Designing a minibinder for a Roadblock/LAMTOR2 domain protein

An arginine near the start of the target's chain offers a binder both a positive charge and backbone groups for hydrogen bonding. It borders a site of hydrophobic patches and acidic side chains on the Roadblock/LAMTOR2 domain-containing protein of Candidatus Thiomargarita nelsonii. Every structure and binding outcome here is a computational prediction, not a measurement.

Target sequence: MASRIEKLNSILRDLQLDVSDIEAGALVSEDGLLLASALPPNVDPDNIGGVVALLIQLADRAVTELQQGNLERLIIQSENGYSLVSKAPKNTFIVVLARKGSTLGMLLMKIDGAVAQISKIM

Starting binder sequence: MSRRGRGGADAEVLAAARRIARWYLRMYPDSGADIYDRAARRYQRYLRLLFDDSEPGSPDRREFEAQQRALRIAVRIVRAERARRRR

Predicted structure:
């Protein structure tokens, strides 16, 4: 029987395989500590967690000060792709790095599916 | 007991602890030491949740134990650094 960490890593890997434009996936704590990942060999996992934690901290402050409720996701569109951060259960966040090719809507739908799967095992 | 095996694992744990400490100090530059204890307890709860059904002695269990050690060391590093900066 697969452990929870094995199942989480599989969900991220399956997301990456399902959507070829997705280059990397991770589940991080609200403090930026890596919980599960499907990262290419050239990506330093500590850099992703730390960068995401800083972004979450600032975005969470911003939605609070602007009276926009609770942070649900961050969308960063850049010249060469997307960096997508969506809220997952137990105050964790799924992080997806994708190159351009797929529409943002399709990427977000696939991420929501992965979050639903993560919710079943966390 | 292999010196490379044990010494390498301890070095990796210390390296991980230093990376975690750098992130905590960067994330919470002006916070008191207790915020790091709270963050560490949150991370420990996630680790237990993710690894509590892993087999004893398995690679997953060994990774869990290593991460617990790294976290404890990281909190000590952060506390020492905060004490030094207050002088």
């Amino acid at each position: 029987m697969a452990s929870r960490i094995e199942k989480l890593n599989s969900i991220l890997r399956d997301l990456q395989l399902d959507v070829s434009d997705i280059e990397a996936g991770a589940l991080v704590s609200e403090d930026g500590l890596l919980l599960a990942s499907a990262l290419p060999p050239n990506v330093d996992p500590d850099n992703i967690g730390g960068v995401v934690a800083l972004l979450i901290q600032l975005a969470d402050r911003a939605v609070t000060e602007l009276q926009q409720g609770n942070l649900e996701r961050l969308i960063i569109q850049s010249e060469n792709g997307y960096s997508l951060v969506s809220k997952a259960p137990k105050n964790t966040f799924i992080v997806v790095l994708a190159r351009k090719g797929s529409t943002l809507g399709m990427l977000l739908m696939k991420i929501d599916g992965a979050v639903a799967q993560i919710s079943k095992i966390m | 007991m292999s010196r490379r095996g044990r010494g390498g694992a301890d070095a990796e744990v210390l390296a991980a602890a230093r990376r975690i400490a750098r992130w905590y100090l960067r994330m919470y530059p002006d916070s008191g030491a207790d915020i790091y204890d709270r963050a560490a307890r949150r991370y420990q709860r996630y680790l237990r949740l993710l690894f509590d059904d892993s087999e004893p002695g398995s690679p997953d269990r060994r990774e869990f134990e290593a991460q617990q050690r790294a976290l404890r060391i990281a909190v000590r590093i952060v506390r020492a650094e905060r004490a030094r900066r207050r002088r």

The binder has 87 residues and meets the target through its three helices and connecting loops. Each mutant carries one substitution in the binder and is compared with the running best, initially the starting design.

1. Does Leu49→His reduce the binder's predicted affinity? Result: Yes, it reduces it. In helix 2, Leu49 lies against the target's Lys90 and Met122, and its backbone hydrogen-bonds to the target's Arg4. The mutant cannot be placed reliably on the target. A rigid, polar ring may fit poorly beside these long side chains.

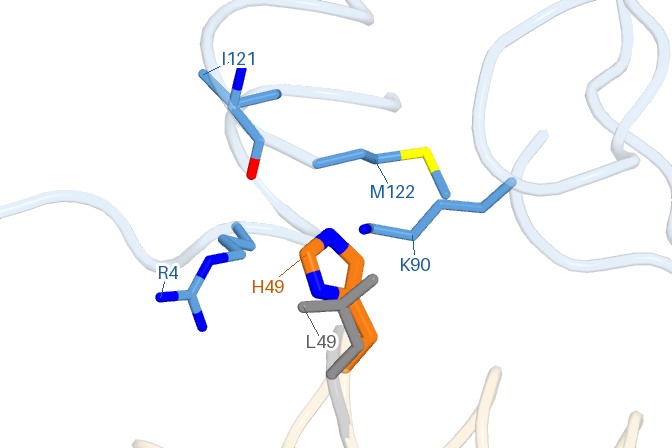
Leu49→His near the target's Arg4, Lys90 and Met122, with the old side chain gray, the new one orange and target residues blue. In every panel, a dashed line is a polar contact in that particular model; a bond that most other predictions lack is treated as absent in the text.

2. True or false: the Arg19→Ser mutant and the running best are predicted to bind about equally. Result: False; the mutant is expected to bind worse. Arg19, in helix 1, forms a salt bridge with the target's Asp46. Serine has neither the charge nor the reach for this, which probably explains why no dependable binding mode emerges.

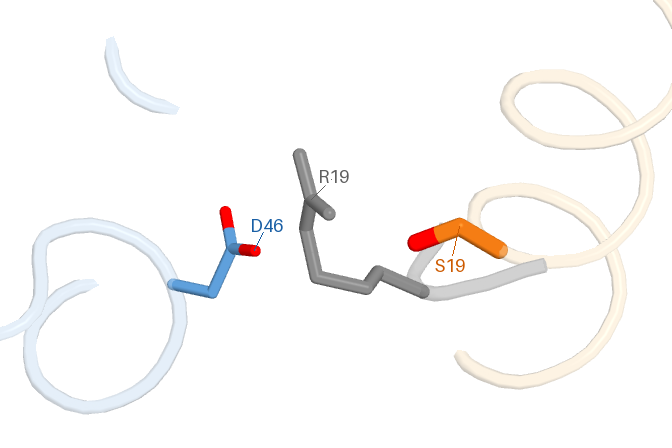
Arg19→Ser beside the target's Asp46.

3. Does Asp60→Glu improve recognition of the target? Result: No; predicted recognition is about the same. Asp60, in helix 3, touches the target's Ile5 and sits near the similarly charged Glu6. The longer glutamate touches both but keeps the charge mismatch, so there seems little to gain.

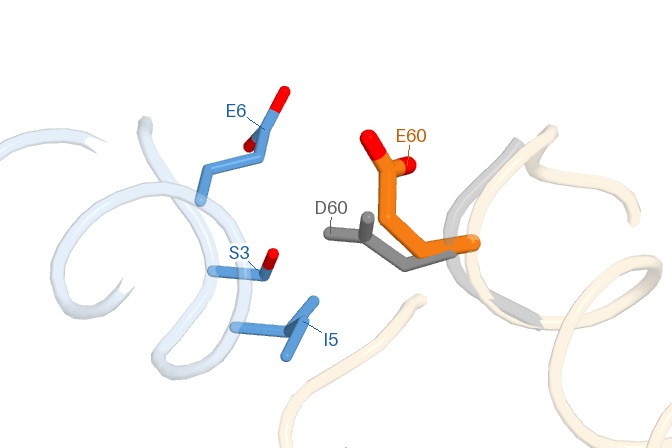
Asp60→Glu with the target's Ser3, Ile5 and Glu6.

4. Is the Leu50→Tyr mutant predicted to bind more strongly? Result: No, it appears to bind more weakly. Leu50, in helix 2, nestles among the target's Ile5, Leu8 and Leu35 and makes a backbone-to-backbone hydrogen bond with Ile5. The mutant's placement is uncertain. A large ring tipped with a hydroxyl is plausibly the wrong shape for this aliphatic cluster.

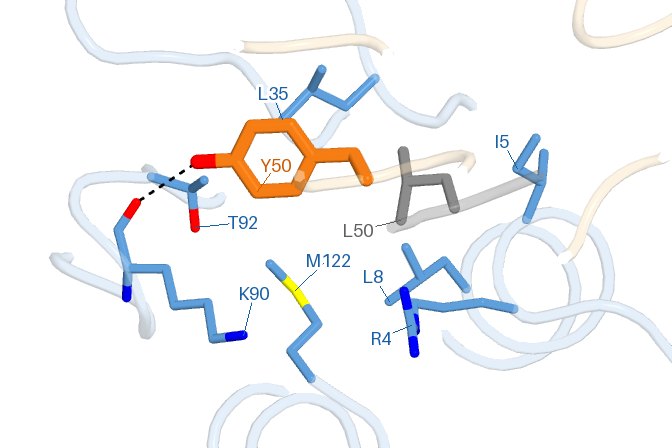
Leu50→Tyr among the target's Ile5, Leu8 and Leu35.

5. After Asp52→Asn, does predicted binding go down? Result: Yes, it goes down. Asp52, in the loop after helix 2, forms a salt bridge with the target's Arg4, and the mutant yields no trustworthy complex. Asparagine is nearly the same size but neutral, which suggests that the charge itself matters.

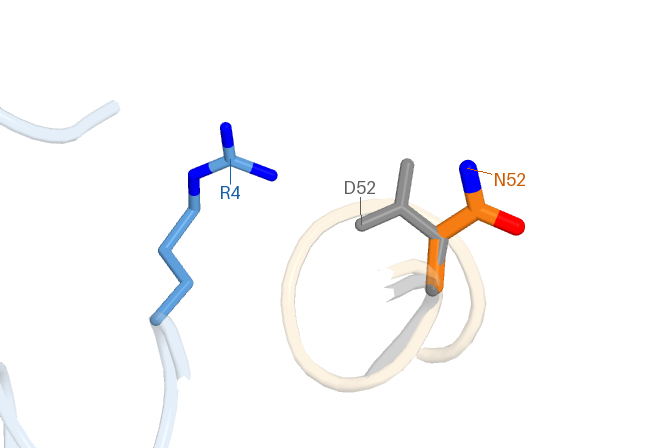
Asp52→Asn beside the target's Arg4.

6. How does Phe51→Leu affect recognition of the target? Result: Predicted recognition suffers. Phe51, at the end of helix 2, rests on the target's Ile5. Leucine is hydrophobic too, yet the mutant finds no clear docking position. The broader ring may cover Ile5 better or help support the binder's own fold.

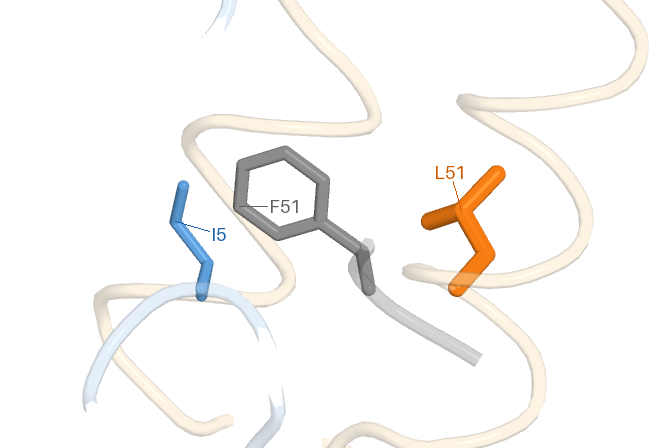
Phe51→Leu beside the target's Ile5.

7. Does Leu49→Gly lower the predicted affinity? Result: No, it leaves it about as it is. Glycine keeps none of leucine's steady contacts with the target's Arg4, Lys90 and Met122, and the binder shifts. The binder's Arg22 replaces Arg19 in pairing with the target's Asp46, while its Trp23 reaches the target's Asp31 and Gly32. Leucine is therefore dispensable in the model, so histidine's penalty may reflect an awkward fit more than lost packing.

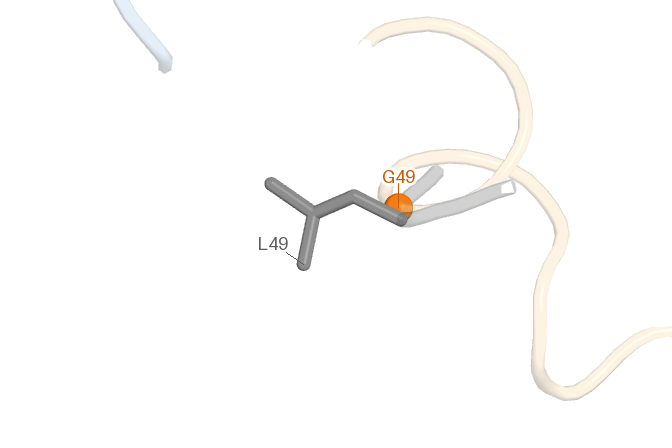
Leu49→Gly, with no target residue near enough to be drawn.

8. True or false: the Tyr43→Glu mutant is predicted to bind about as well as the running best. Result: False; it is expected to bind worse. Tyr43, in helix 2, covers the target's Leu33 and Leu35. The mutant has no reliable bound arrangement, probably because glutamate brings a charge to a hydrophobic patch and removes the ring that covers it.

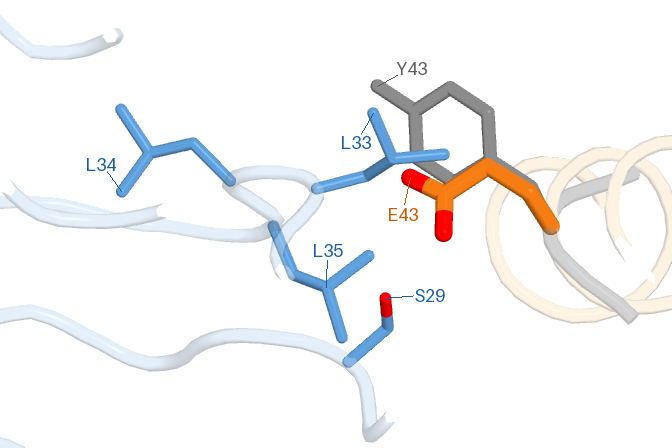
Tyr43→Glu near the target's Ser29, Leu33 and Leu35.

9. Does Tyr43→Trp confer better recognition? Result: No, predicted recognition worsens. Tryptophan keeps an aromatic surface for the target's Leu33 and Leu35, but the complex again becomes uncertain. Taken with glutamate, this suggests that the position needs both a largely nonpolar side chain and roughly tyrosine's dimensions.

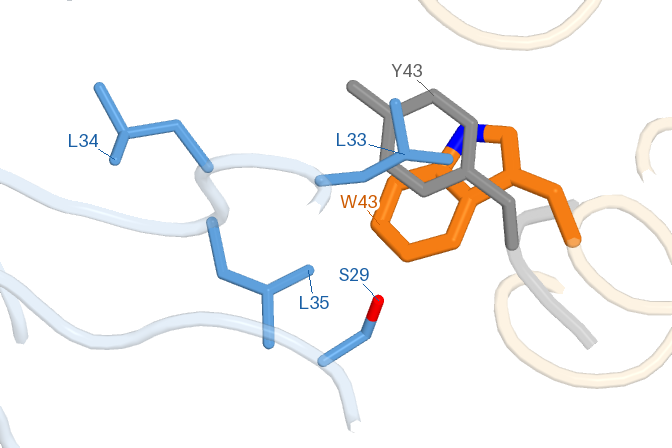
Tyr43→Trp near the target's Ser29, Leu33 and Leu35.

10. Is the Arg19→Ile mutant predicted to bind more tightly? Result: No, it appears weaker. Isoleucine offers more packing surface than serine but no charge for the target's Asp46, and it too gives no convincing placement. Both mutants point to the value of a long, basic side chain here.

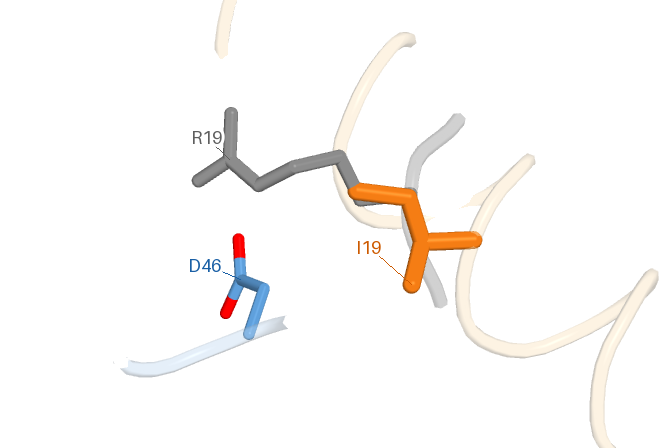
Arg19→Ile beside the target's Asp46.

11. Does predicted binding fall after Leu50→Ile? Result: Yes, it falls. No dependable complex emerges, although the two residues are isomers. Isoleucine branches next to the backbone, which may spoil the fit against the target's Ile5, Leu8 and Leu35 or disturb the end of the helix. As with tyrosine, shape seems to matter.

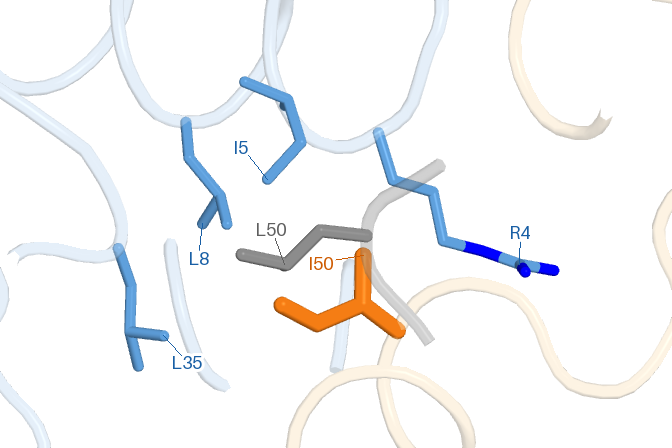
Leu50→Ile among the target's Arg4, Ile5, Leu8 and Leu35.

12. What does Trp23→Arg do to recognition? Result: Predicted recognition looks essentially the same. Trp23, in helix 1, lies on the target's Gly50. Arginine instead touches the target's Gly32 and Leu33, hydrogen-bonds to the Gly32 backbone and pairs with Asp46. Elsewhere in the binder, Arg22 gains a salt bridge to Asp46, Arg19 loses its own, and Ile20 leaves Leu33. The gains and losses may simply cancel.

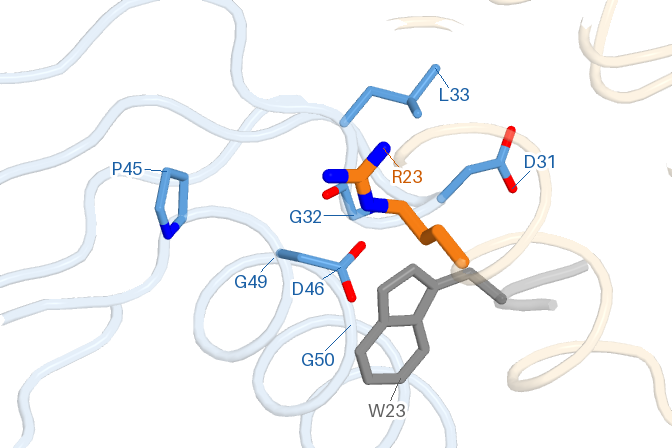
Trp23→Arg with the target's Gly32, Leu33, Asp46 and Gly50.

13. Does Leu49→Met reduce the predicted affinity? Result: No, it stays about level. Methionine preserves the packing on the target's Lys90 and Met122 and the backbone hydrogen bond to Arg4, as a flexible, nonpolar stand-in might. The binder's Trp23 gains contact with the target's Asp31–Leu33 loop, while its Tyr46 loses some contact around the target's Lys90 and Asn91.

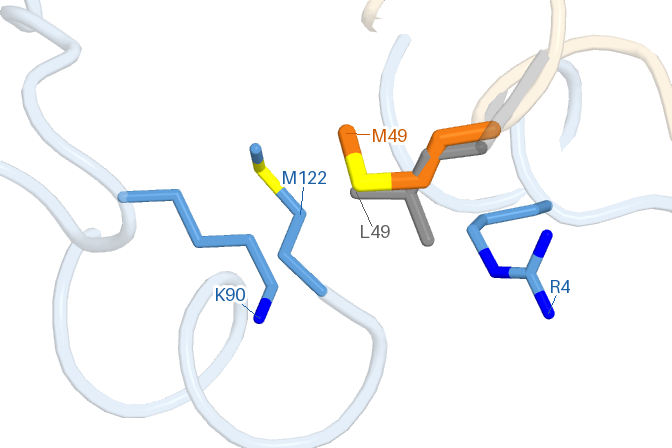
Leu49→Met with the target's Arg4, Lys90 and Met122.

14. True or false: Asp53→Gln leaves predicted binding about equal. Result: False; the mutant is expected to bind worse. Asp53, in the loop after helix 2, touches the target's Ser3 and hydrogen-bonds to the backbone of Arg4. The mutant's position is unresolved. A short carboxylate suits the exposed backbone at the start of a helix, and longer, neutral glutamine probably matches it less well.

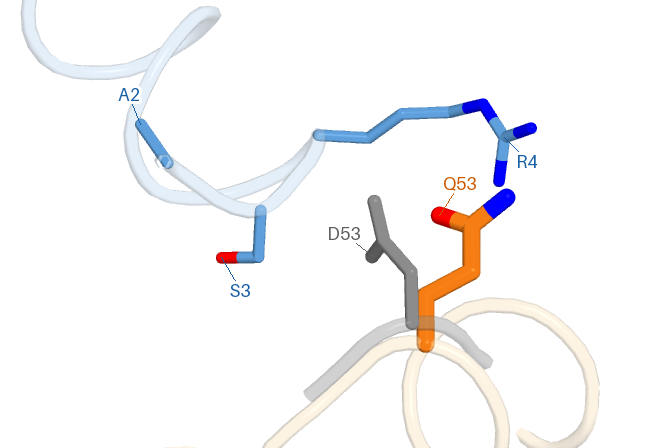
Asp53→Gln near the target's Ala2, Ser3 and Arg4.

15. Does Ala39→Arg improve recognition? Result: No, predicted recognition worsens. Ala39, in helix 2, only grazes the target's Asp31. Although arginine complements that charge, the mutant does not dock convincingly. There may be too little room, especially as the binder's Arg42 already pairs with the target's Glu30 and Asp31.

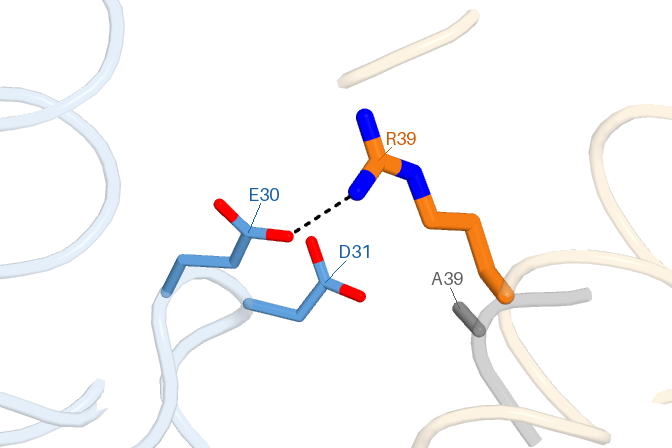
Ala39→Arg near the target's Glu30 and Asp31.

16. Is the Trp23→Leu mutant predicted to bind more strongly? Result: Yes, it appears to bind far more strongly, and it becomes the running best. Leucine packs against the target's Gly32 and Leu33 instead of Gly50, while the binder's Arg42, Tyr46 and Leu50 each give up some packing. Arginine reaches the same target residues without benefit, so the contacts alone do not explain the gain. A compact, nonpolar side chain may let helix 1 sit more comfortably.

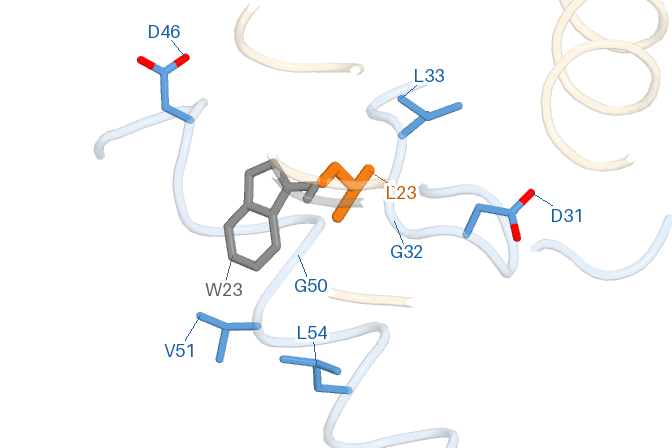
Trp23→Leu with the target's Gly32, Leu33, Gly50 and Leu54.

17. With Leu23 carried forward, does Tyr24→Gln send predicted binding down? Result: Yes, it goes down sharply. In the running best, Tyr24 of helix 1 lies on the target's Leu33, whereas glutamine merely brushes the target's Leu54. The binder shifts, and its Arg19, Ile20 and Arg26 lose their packing on the target's Asp46, Leu33 and Leu54, respectively. The ring seems to help hold the whole helix in place.

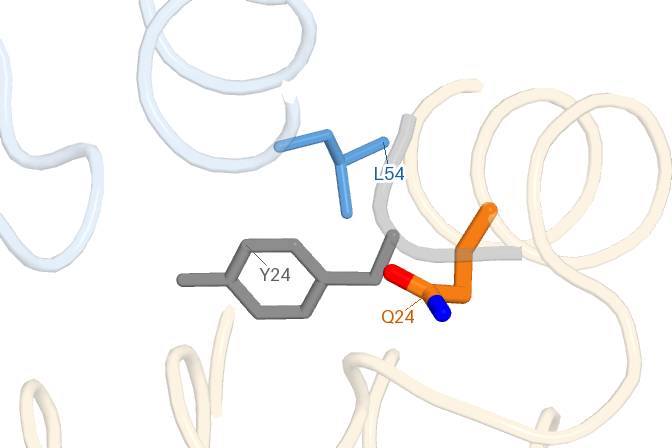
Tyr24→Gln with the target's Leu54.

18. How does Gln67→Lys affect recognition? Result: Predicted recognition improves greatly, and this mutant becomes the running best, with Leu23 and Lys67 both carried forward. Neither side chain at this helix 3 position touches the target steadily. The binder's Arg42 regains packing on the target's Glu30, its Asp53 packs against the target's Arg4, and its Leu50 trades the target's Leu35 for Leu8. These small changes do not explain so large a gain, which may arise indirectly through the binder's fold or charge.

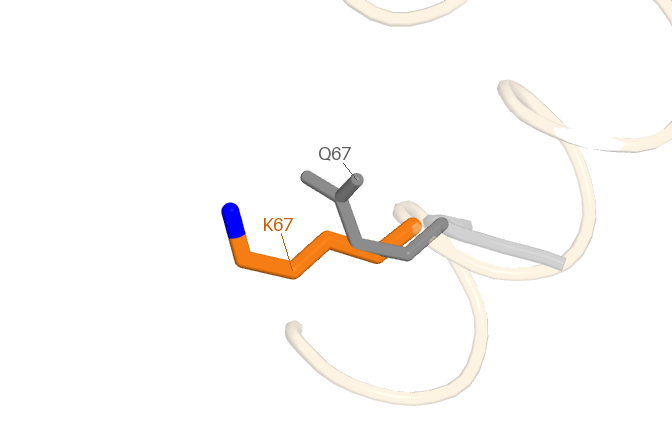
Gln67→Lys, with no target residue close enough to be shown.

19. Does Tyr28→Trp reduce the predicted affinity? Result: Yes, it reduces it, and the running best stands. Tyr28, in the loop after helix 1, both touches and hydrogen-bonds to the target's Asp31. Tryptophan keeps the packing but loses the bond, and the binder's Asp53 also loses a salt bridge to the target's Arg4. Tyrosine's hydroxyl appears more useful here than a larger ring.

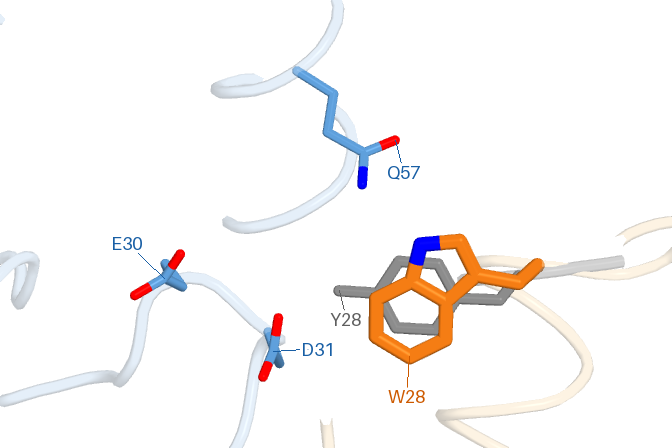
Tyr28→Trp with the target's Glu30, Asp31 and Gln57.

The best design overall combines Trp23→Leu and Gln67→Lys. It is predicted to bind far better than the starting design, and its interface is modelled with confidence.

Final binder sequence: MSRRGRGGADAEVLAAARRIARLYLRMYPDSGADIYDRAARRYQRYLRLLFDDSEPGSPDRREFEAKQRALRIAVRIVRAERARRRR

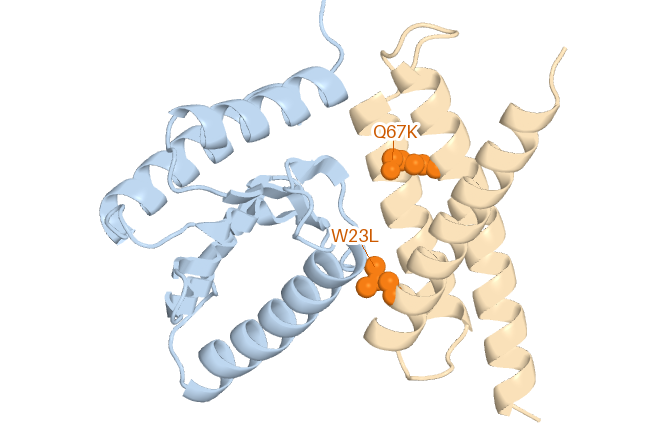
The final complex, with the target pale blue, the binder pale orange and the substituted Leu23 and Lys67 side chains as orange spheres.

For this target, the predictions favor well-fitted, largely nonpolar side chains on two patches. Around the target's Gly32, Leu33 and Leu35, they favor a compact leucine at binder position 23 and tyrosines at 24 and 43. Around the target's Ile5 and Leu8, they favor the binder's Leu50 and Phe51. The binder's Ile20, Met27, Arg42 and Tyr46 also line the interface, but are not tested by substitution.

Among polar contacts, the predictions favor the binder's Arg19 for the target's Asp46, its Tyr28 for the target's Asp31, and its Asp52 and Asp53 for the target's Arg4. Lysine is preferred to glutamine at binder position 67, away from direct contact. Position 49 tolerates methionine or glycine, and position 60 accepts either acidic residue.

The predictions argue against neutralizing binder positions 19, 52 or 53, replacing the rings at 24 or 43 with polar chains, and putting tryptophan at 28 or 43. They also disfavor arginine at 39, histidine at 49, tyrosine at 50, and even the conservative changes to isoleucine at 50 and leucine at 51.